# Mutating a nanobody against a copper-binding protein

Target, a copper-binding protein from Vitreimonas sp.: VPQSAEGVGVVRAIDARNNRITIAHEPIPALGWPSMVMAFQVHSADLLTGIAVGNRVNFTLVNHNGQPMVSALQAQR

Starting nanobody binder, numbered sequentially rather than by an antibody scheme: QVQLVESGGGLVQAGGTLKLSCAASGSTSGIFQMAWYRQAPGKQRELVASIYIGGFINYADSVKGRFTISKDNAENTLYLRMNSLKPEDTAVYYCKAAKSTEYPELEYWGQGTQVTVSS

All structures and binding outcomes here are a model's predictions, not laboratory measurements.

## CDR2 and CDR3

Problem: What happens when the binder takes Tyr52 to Asn in CDR2 and Tyr103 to Met in CDR3?

Solution: The variant scores below the starting design, which remains the incumbent. Tyr52 originally rests against target Met38, Gly66, Gln67 and Pro68, while Tyr103 hydrogen-bonds to target Asp15 and touches Thr22. The model cannot place the variant reliably, and the loss of either ring could be responsible.

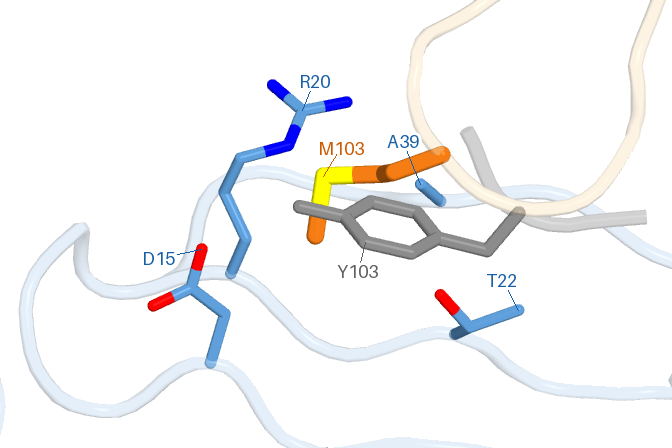
Tyr103 to Met is overlaid on the earlier pose, with the old side chain gray, the new one orange, and target Asp15, Arg20, Thr22 and Ala39 blue. Only one of the repeated predictions is pictured each time, with dashes for its possible hydrogen bonds; the text follows the consensus of the predictions, so the two can differ.

Problem: How does the binder fare with Tyr52 to Phe alone?

Solution: The mutation is predicted to be neutral and is not kept. Phe retains the contacts with target Met38, Gln67 and Pro68 and loses Gly66, so the tyrosine hydroxyl seems to contribute little.

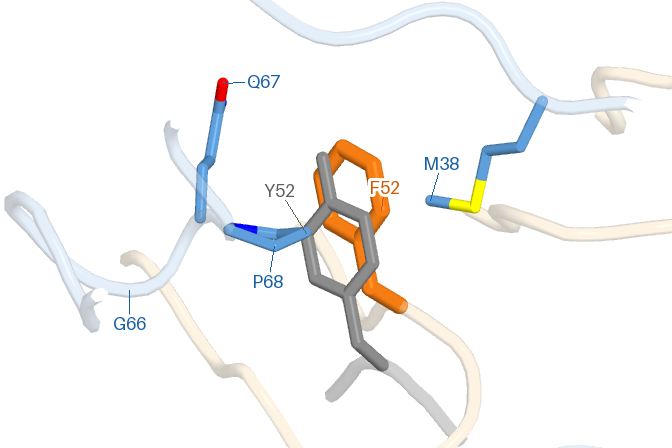
Tyr52 to Phe is shown with target Met38, Gly66, Gln67 and Pro68.

Problem: What about Ser50 to Arg and Tyr52 to Asp in CDR2, with Thr101 to Ser and Tyr103 to Asn in CDR3?

Solution: By the model, this variant is less likely to bind than the incumbent. Ser50 and Thr101 only graze target Gly66 and Val37, respectively, whereas both tyrosines make substantial contacts. No dependable pose emerges. As in the first trial, removing those rings is a plausible cause, though the new charges may also matter.

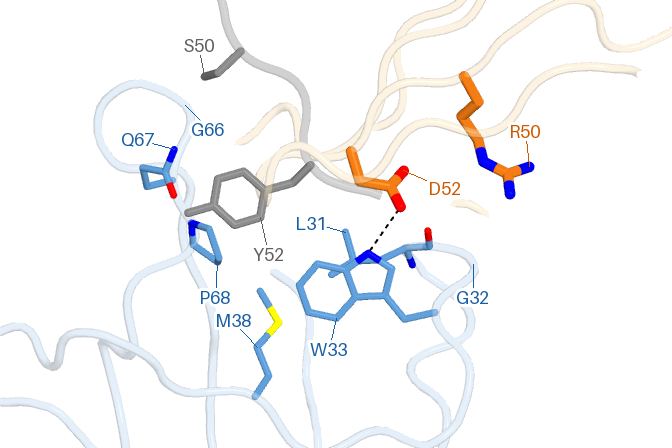
Tyr52 to Asp and Ser50 to Arg appear near target Trp33, Met38 and Gly66 through Pro68.

## Around the target's Met36 to Ala39 strand

Problem: What does Pro104 to Tyr do in the binder's CDR3?

Solution: It scores far above the starting design and becomes the incumbent. Pro104 has no consistent target contact, and Tyr104 merely brushes target Val37, too little to explain the gain. Elsewhere, binder Asn58 now meets target Gln67, and binder Glu105 hydrogen-bonds to the backbone of target Ala39. Proline restricts backbone geometry, so replacing it may let the loop settle differently.

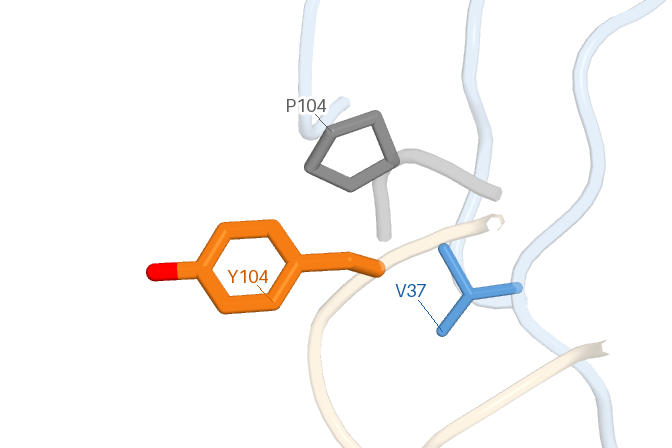
Pro104 to Tyr is shown beside target Val37, with the old binder overlaid on the new pose.

Problem: How do Gly30 to Ser and Phe32 to Tyr in CDR1 combine with Glu102 to Asp and Glu105 to Val in CDR3?

Solution: The set is predicted to be strongly beneficial, and all four mutations carry forward. Tyr32 keeps the ring's packing against target Met36 and Met38 and adds a hydrogen bond to the Ala39 backbone. Val105 gives up Glu105's bond to that backbone and lies against target Val37 and Met38. Ser30 gains a faint contact with target Met36, while position 102 still skims target Arg12 and Val37. A hydroxyl for the backbone and a valine for the nonpolar side chains plausibly suit this strand, but the trial isolates neither.

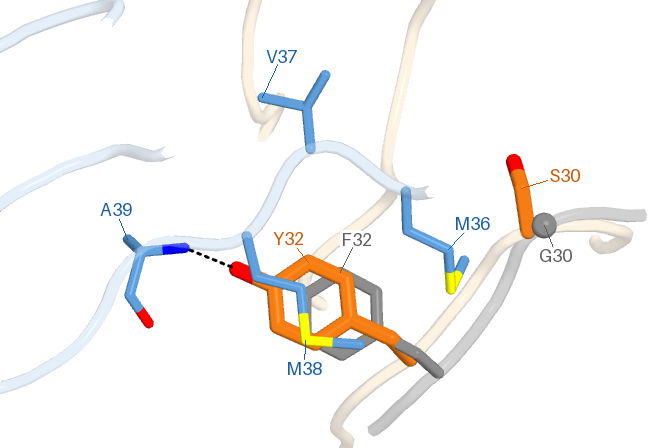
Phe32 to Tyr and Gly30 to Ser are drawn with target Met36 through Ala39.

## The target's Asn63 to Pro68 turn and neighbouring surfaces

Problem: What follows from Tyr52 to Met and Phe56 to Tyr in CDR2, plus Tyr103 to Trp and Val105 to Asp in CDR3?

Solution: The result scores far below the incumbent. Beforehand, Phe56 nestles among target Val1, Leu31, Trp33, Asn63 and Gly66 through Pro68. Tyr52 touches target Pro68, Tyr103 target Arg12, and Val105 target Val37 and Met38. Adding polarity at 56 and charge at 105 could disturb nonpolar packing, although the variant's placement is too uncertain to tell.

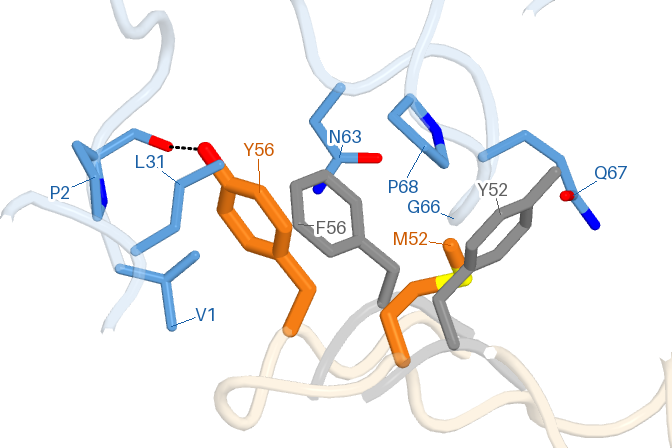
Phe56 to Tyr and Tyr52 to Met appear with target Val1, Leu31, Asn63 and Gly66 through Pro68.

Problem: How does the binder respond to Tyr32 to Phe, Asn58 to Asp, Thr101 to His and Tyr103 to Trp, spread over all three CDRs?

Solution: The model rates it much less likely to bind and finds no convincing pose. Phe32 lacks the hydroxyl that bonds to target Ala39. Asn58 normally bonds to the backbone of target Asn65 and touches Gly66 and Gln67, and Asp cannot donate a hydrogen bond as Asn can. Bulkier residues at 101 and 103, near target Val37 and Arg12, may add to the cost.

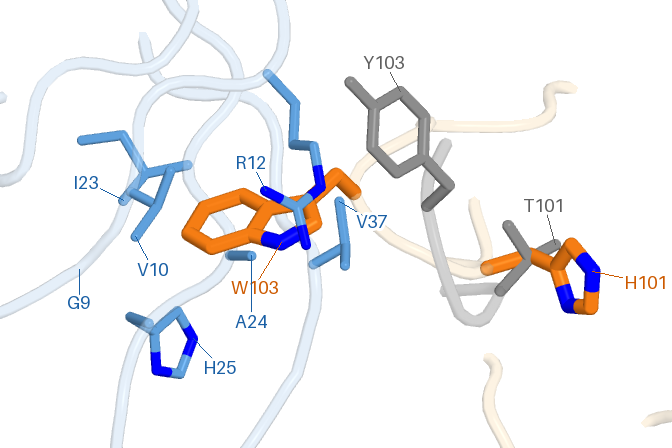
Tyr103 to Trp and Thr101 to His are overlaid on the earlier pose near target Val10, Arg12, His25 and Val37.

Problem: What if only CDR2 changes, with Phe56 to Asn and Asn58 to Asp?

Solution: This pair is predicted to be strongly deleterious. A small polar amide replaces the ring lying between target Leu31, Trp33 and Pro68, and a charge again replaces the amide bonded to target Asn65. Either could loosen CDR2, but the new contacts cannot be modelled with confidence.

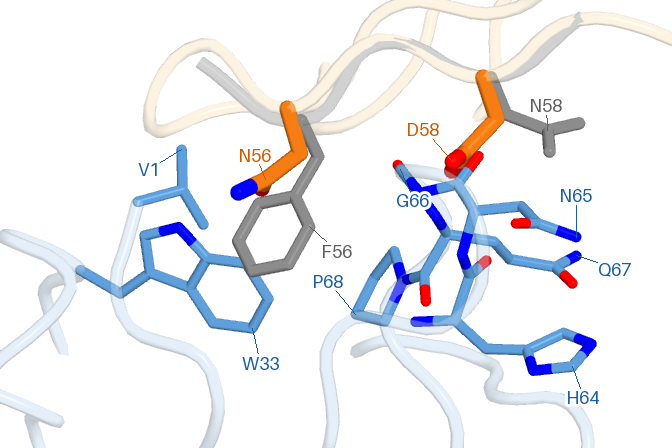
Phe56 to Asn and Asn58 to Asp are overlaid on the earlier pose beside target Val1, Trp33 and His64 through Pro68.

## CDR1 and CDR3 at the target's methionines

Problem: What is the effect of Tyr32 to Asn in CDR1 with Ser100 to Ala, Asp102 to Glu and Tyr104 to Glu in CDR3?

Solution: The variant scores far below the incumbent and has no reliable pose. Asn32 removes the ring from target Met36 and Met38. Ser100 sits against target Met36 and Val37 and bonds to the Val37 backbone through a hydroxyl that Ala lacks. Positions 102 and 104 make only light contacts, but the earlier gain at 104 warns against dismissing them.

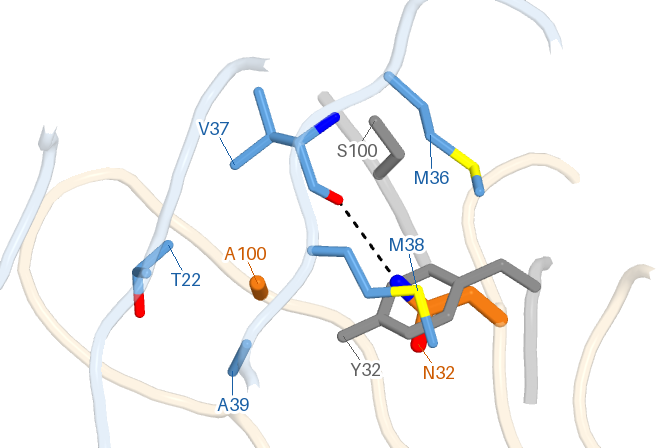
Tyr32 to Asn and Ser100 to Ala are shown with target Thr22 and Met36 through Ala39.

Problem: Where do Tyr32 to His, Gln33 to Ser, Asp102 to Glu and Tyr104 to Pro leave the binder?

Solution: They leave it much less likely to bind, by the model, with its position unresolved. In the incumbent, Gln33 has no lasting target contact, and Asp102 and Tyr104 only graze target Val37 or Arg12. The likelier causes are the loss of Tyr32's bond to target Ala39 and the return of proline at 104.

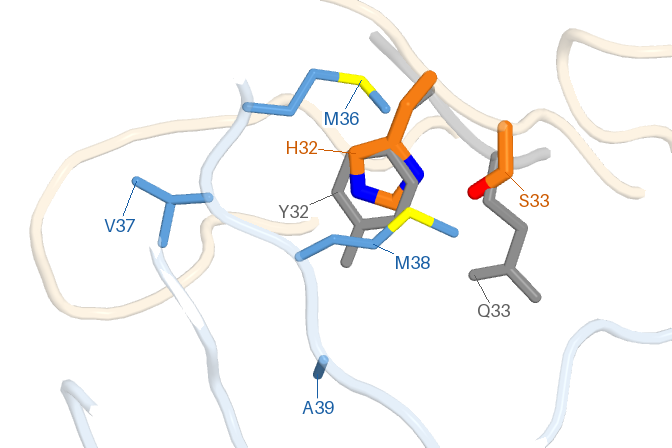
Tyr32 to His and Gln33 to Ser appear beside target Met36 through Ala39.

Problem: What comes of pairing the binder mutations Tyr32 to Glu and Val105 to Leu?

Solution: The combination is predicted to be highly deleterious. Glu puts a charge where a ring covers target Met36 and Met38, and Leu may fit less neatly than Val against target Val37 and Met38. Without a trustworthy pose, both explanations remain inferences.

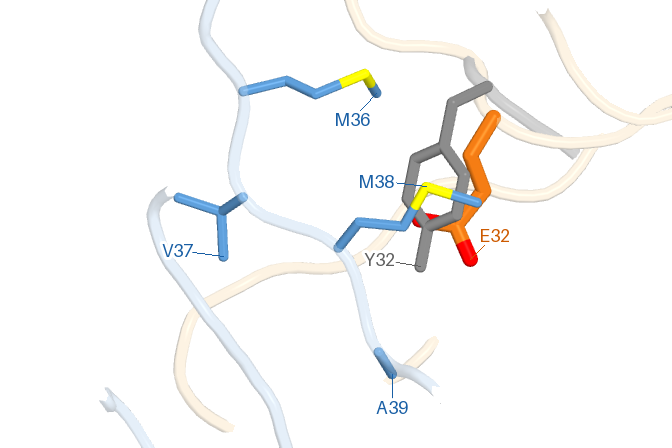
Tyr32 to Glu is drawn with target Met36, Val37, Met38 and Ala39.

Problem: What does the binder's Tyr32 to His do by itself?

Solution: It scores far below the incumbent, so Tyr32 stays. His still contacts target Met36 and Met38, but the bond to the Ala39 backbone disappears. Nearby, binder Ile53 shifts from target Met38 to Met36, binder Tyr52 picks up Met38, and binder Ser100 loses Met36. This trial isolates position 32 and suggests that touching the methionines is not enough without tyrosine's reach to the backbone.

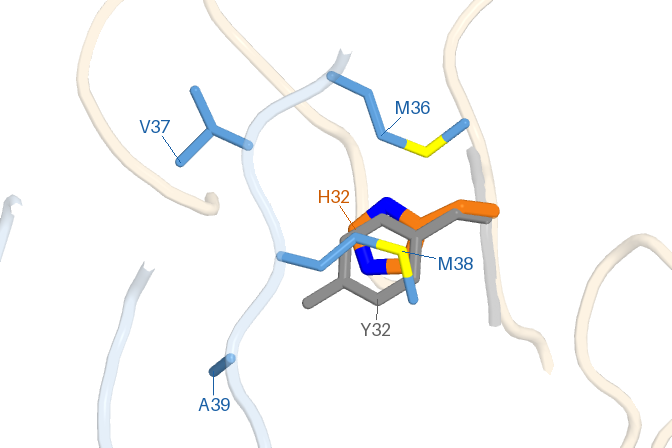
Tyr32 to His is shown against target Met36 through Ala39.

## CDR2 and the flanks of the interface

Problem: How do Tyr52 to Thr, Phe56 to Leu and Asn58 to Tyr in CDR2 fare alongside Ser100 to Asn in CDR3?

Solution: Binding becomes much less likely, according to the model, which cannot settle on a pose. Both rings that touch target Pro68 are removed. So are the side chains of Asn58 and Ser100, which bond to the target backbone at Asn65 and Val37. No single mutation can be blamed.

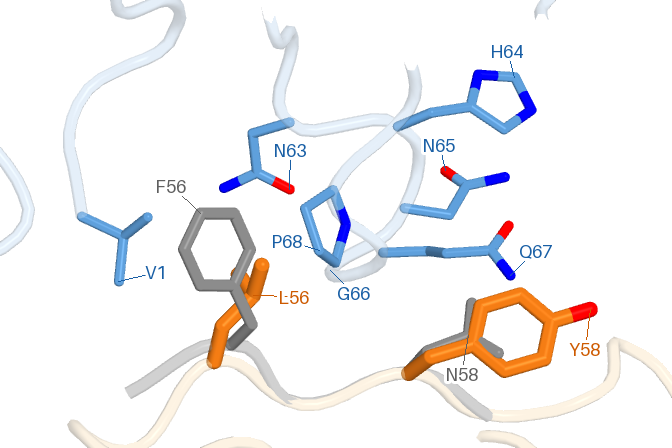
Phe56 to Leu and Asn58 to Tyr are overlaid on the earlier pose with target Val1 and Asn63 through Pro68.

Problem: What about Asn58 to Tyr in CDR2 with Thr101 to Gly in CDR3?

Solution: This pair scores above the incumbent, and both mutations are kept. Tyr58 trades the hydrogen bond to target Asn65 for packing along Asn65, Gly66 and Gln67. Gly101, like Thr, only brushes target Val37, but binder Asp102 gains a bond from its backbone to target Arg12, and binder Val105 reaches target Ala39. The broad ring, a more flexible CDR3, or both may account for the gain.

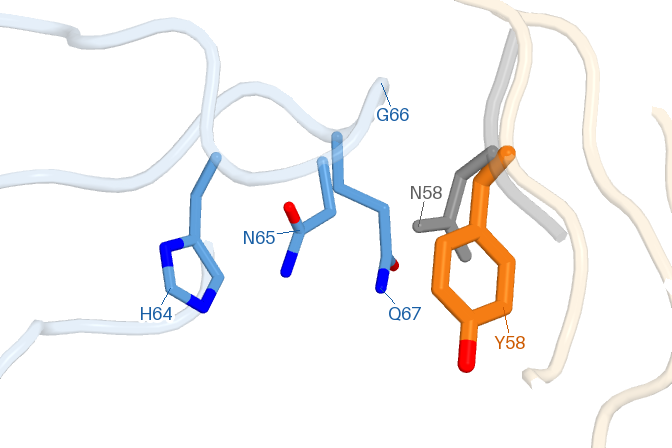
Asn58 to Tyr appears beside target His64, Asn65, Gly66 and Gln67.

Problem: What results from Gly55 to Ile, Phe56 to Trp and Tyr58 to Leu in CDR2, with Tyr104 to Phe in CDR3?

Solution: The set is predicted to be strongly deleterious. New contacts do form: Ile55 bonds backbone to backbone with target Leu31, Trp56 bonds to the backbone of target Pro2, and Leu58 reaches target Asn63 and Pro68. Phe104 still grazes target Val37. However, binder Ile57 loses its backbone bond with target Gly66, and binder Ser100 stops packing against Val37. The added bulk may push CDR2 out of a better arrangement.

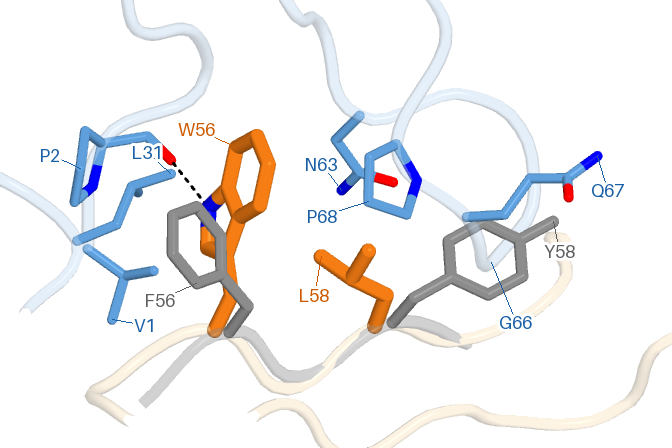
Phe56 to Trp and Tyr58 to Leu are shown near target Pro2, Leu31, Asn63 and Gly66 through Pro68, with the old binder overlaid on the new pose.

Problem: How does the binder do with Ser30 to Ile, Gly55 to Leu, Tyr58 to Ala and Tyr103 to Ser?

Solution: It scores far below the incumbent. Ile30 makes fuller contact with target Met36, and Leu55, like Gly, hardly reaches target Val1. Ala58 retains only target Gly66, Ser103 merely skims target Arg12 and Val37, and binder Asp102 loses its bond to Arg12. Shrinking the two tyrosines probably costs more than Ile30 adds.

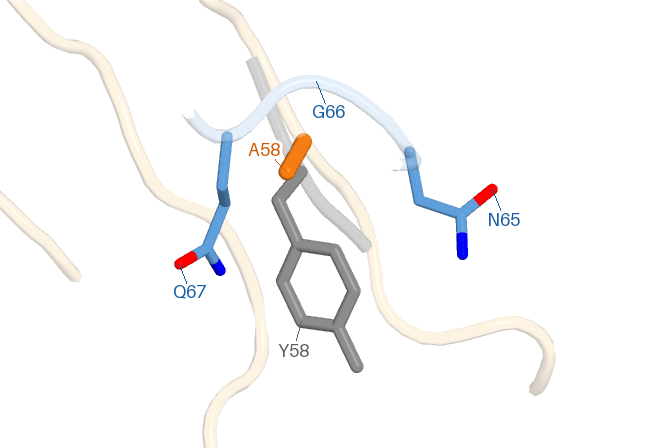
Tyr58 to Ala is drawn with target Asn65, Gly66 and Gln67.

## CDR1 and CDR2 across the target's strand and loops

Problem: What happens with Tyr32 to Asn and Tyr58 to Asn in the binder?

Solution: By the model, the variant is much less likely to bind. Asn58 recovers its bond to target Asn65. Asn32 touches target Met36 and Met38 but misses Ala39, packing around the methionines shifts as it does with His32, and binder Glu107 loses its salt bridge to target Arg20. Since earlier incumbents carry Asn58, position 32 is the stronger suspect.

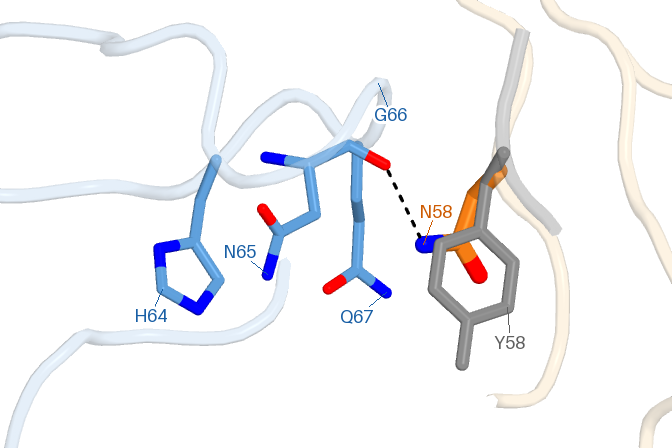
Tyr58 to Asn is shown next to target His64 through Gln67.

Problem: How do the binder mutations Tyr32 to Leu, Gly54 to Asn, Tyr58 to Phe and Glu107 to Arg play out?

Solution: Together they are predicted to be highly deleterious, and no clear pose results. Leu32 cannot supply the side-chain bond to target Ala39, and Arg107 in CDR3 may repel target Arg20, which Glu attracts. Asn54 adds bulk near target Val1, Leu31 and Trp33, while Phe58 keeps a ring but drops its hydroxyl. Their separate effects are unknown.

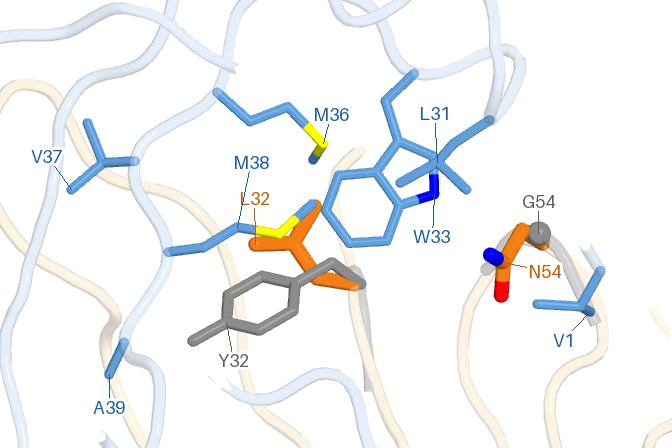
Tyr32 to Leu and Gly54 to Asn are overlaid on the earlier pose with target Val1, Leu31, Trp33 and Met36 through Ala39.

Problem: What does Tyr32 to Asn in CDR1 do alongside Gly55 to Ser in CDR2?

Solution: The variant scores far below the incumbent and adopts a different pose. Where Gly55 grazes target Val1, Ser55 contacts target Leu31 and bonds to its backbone. Asn32, however, keeps only a faint contact with target Met38. The new bond apparently cannot make up for the lost hold on the strand.

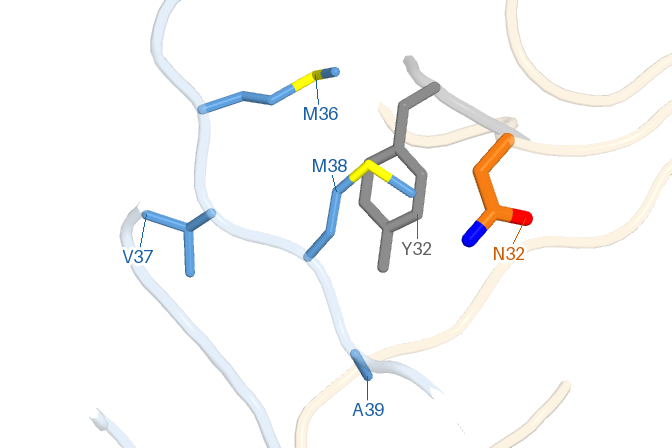
Tyr32 to Asn appears with target Met36, Val37, Met38 and Ala39.

## The whole interface

The best design scores far above the start and has a confidently predicted interface. It carries Gly30 to Ser, Phe32 to Tyr, Asn58 to Tyr, Thr101 to Gly, Glu102 to Asp, Pro104 to Tyr and Glu105 to Val.

Final sequence: QVQLVESGGGLVQAGGTLKLSCAASGSTSSIYQMAWYRQAPGKQRELVASIYIGGFIYYADSVKGRFTISKDNAENTLYLRMNSLKPEDTAVYYCKAAKSGDYYVLEYWGQGTQVTVSS

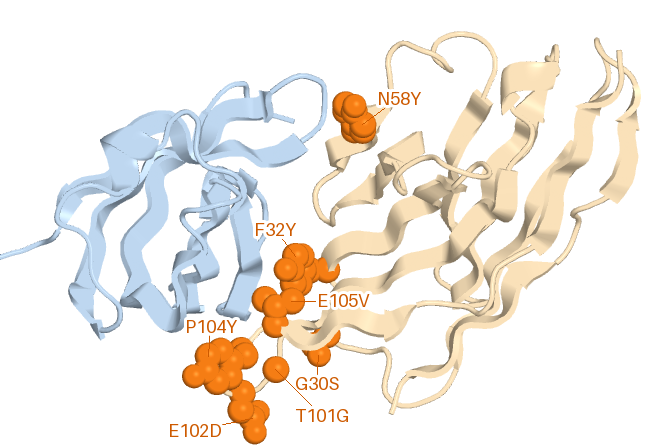
The final complex is shown with the target pale blue, the binder pale orange, and side chains that differ from the start as orange spheres.

The predictions favor a binder that covers the nonpolar side chains of target Met36 through Ala39 while hydrogen-bonding to that strand's backbone. Binder Tyr32 does both and has the clearest support. Beside it, the favored design places a small hydroxyl at 100 and a compact hydrophobe at 105, with Tyr rather than Pro at 104.

In CDR2, the predictions favor Phe56 between target Leu31, Trp33 and Pro68, Tyr58 along target Asn65 through Gln67, and a ring at 52, where Tyr and Phe fare alike in the starting design. The backbones of binder Ile53 and Ile57 bond to target Trp33 and Gly66. In CDR3, Asp102 and Tyr103 hold target Arg12 through their backbones, and acidic Glu107 pairs with target Arg20.

The model argues most directly against replacing binder Tyr32 or keeping Pro104. Combined mutations also caution against charge at 105, a positive residue at 107, added bulk at 54 through 56, and stripping the rings from 52, 56, 58 or 103.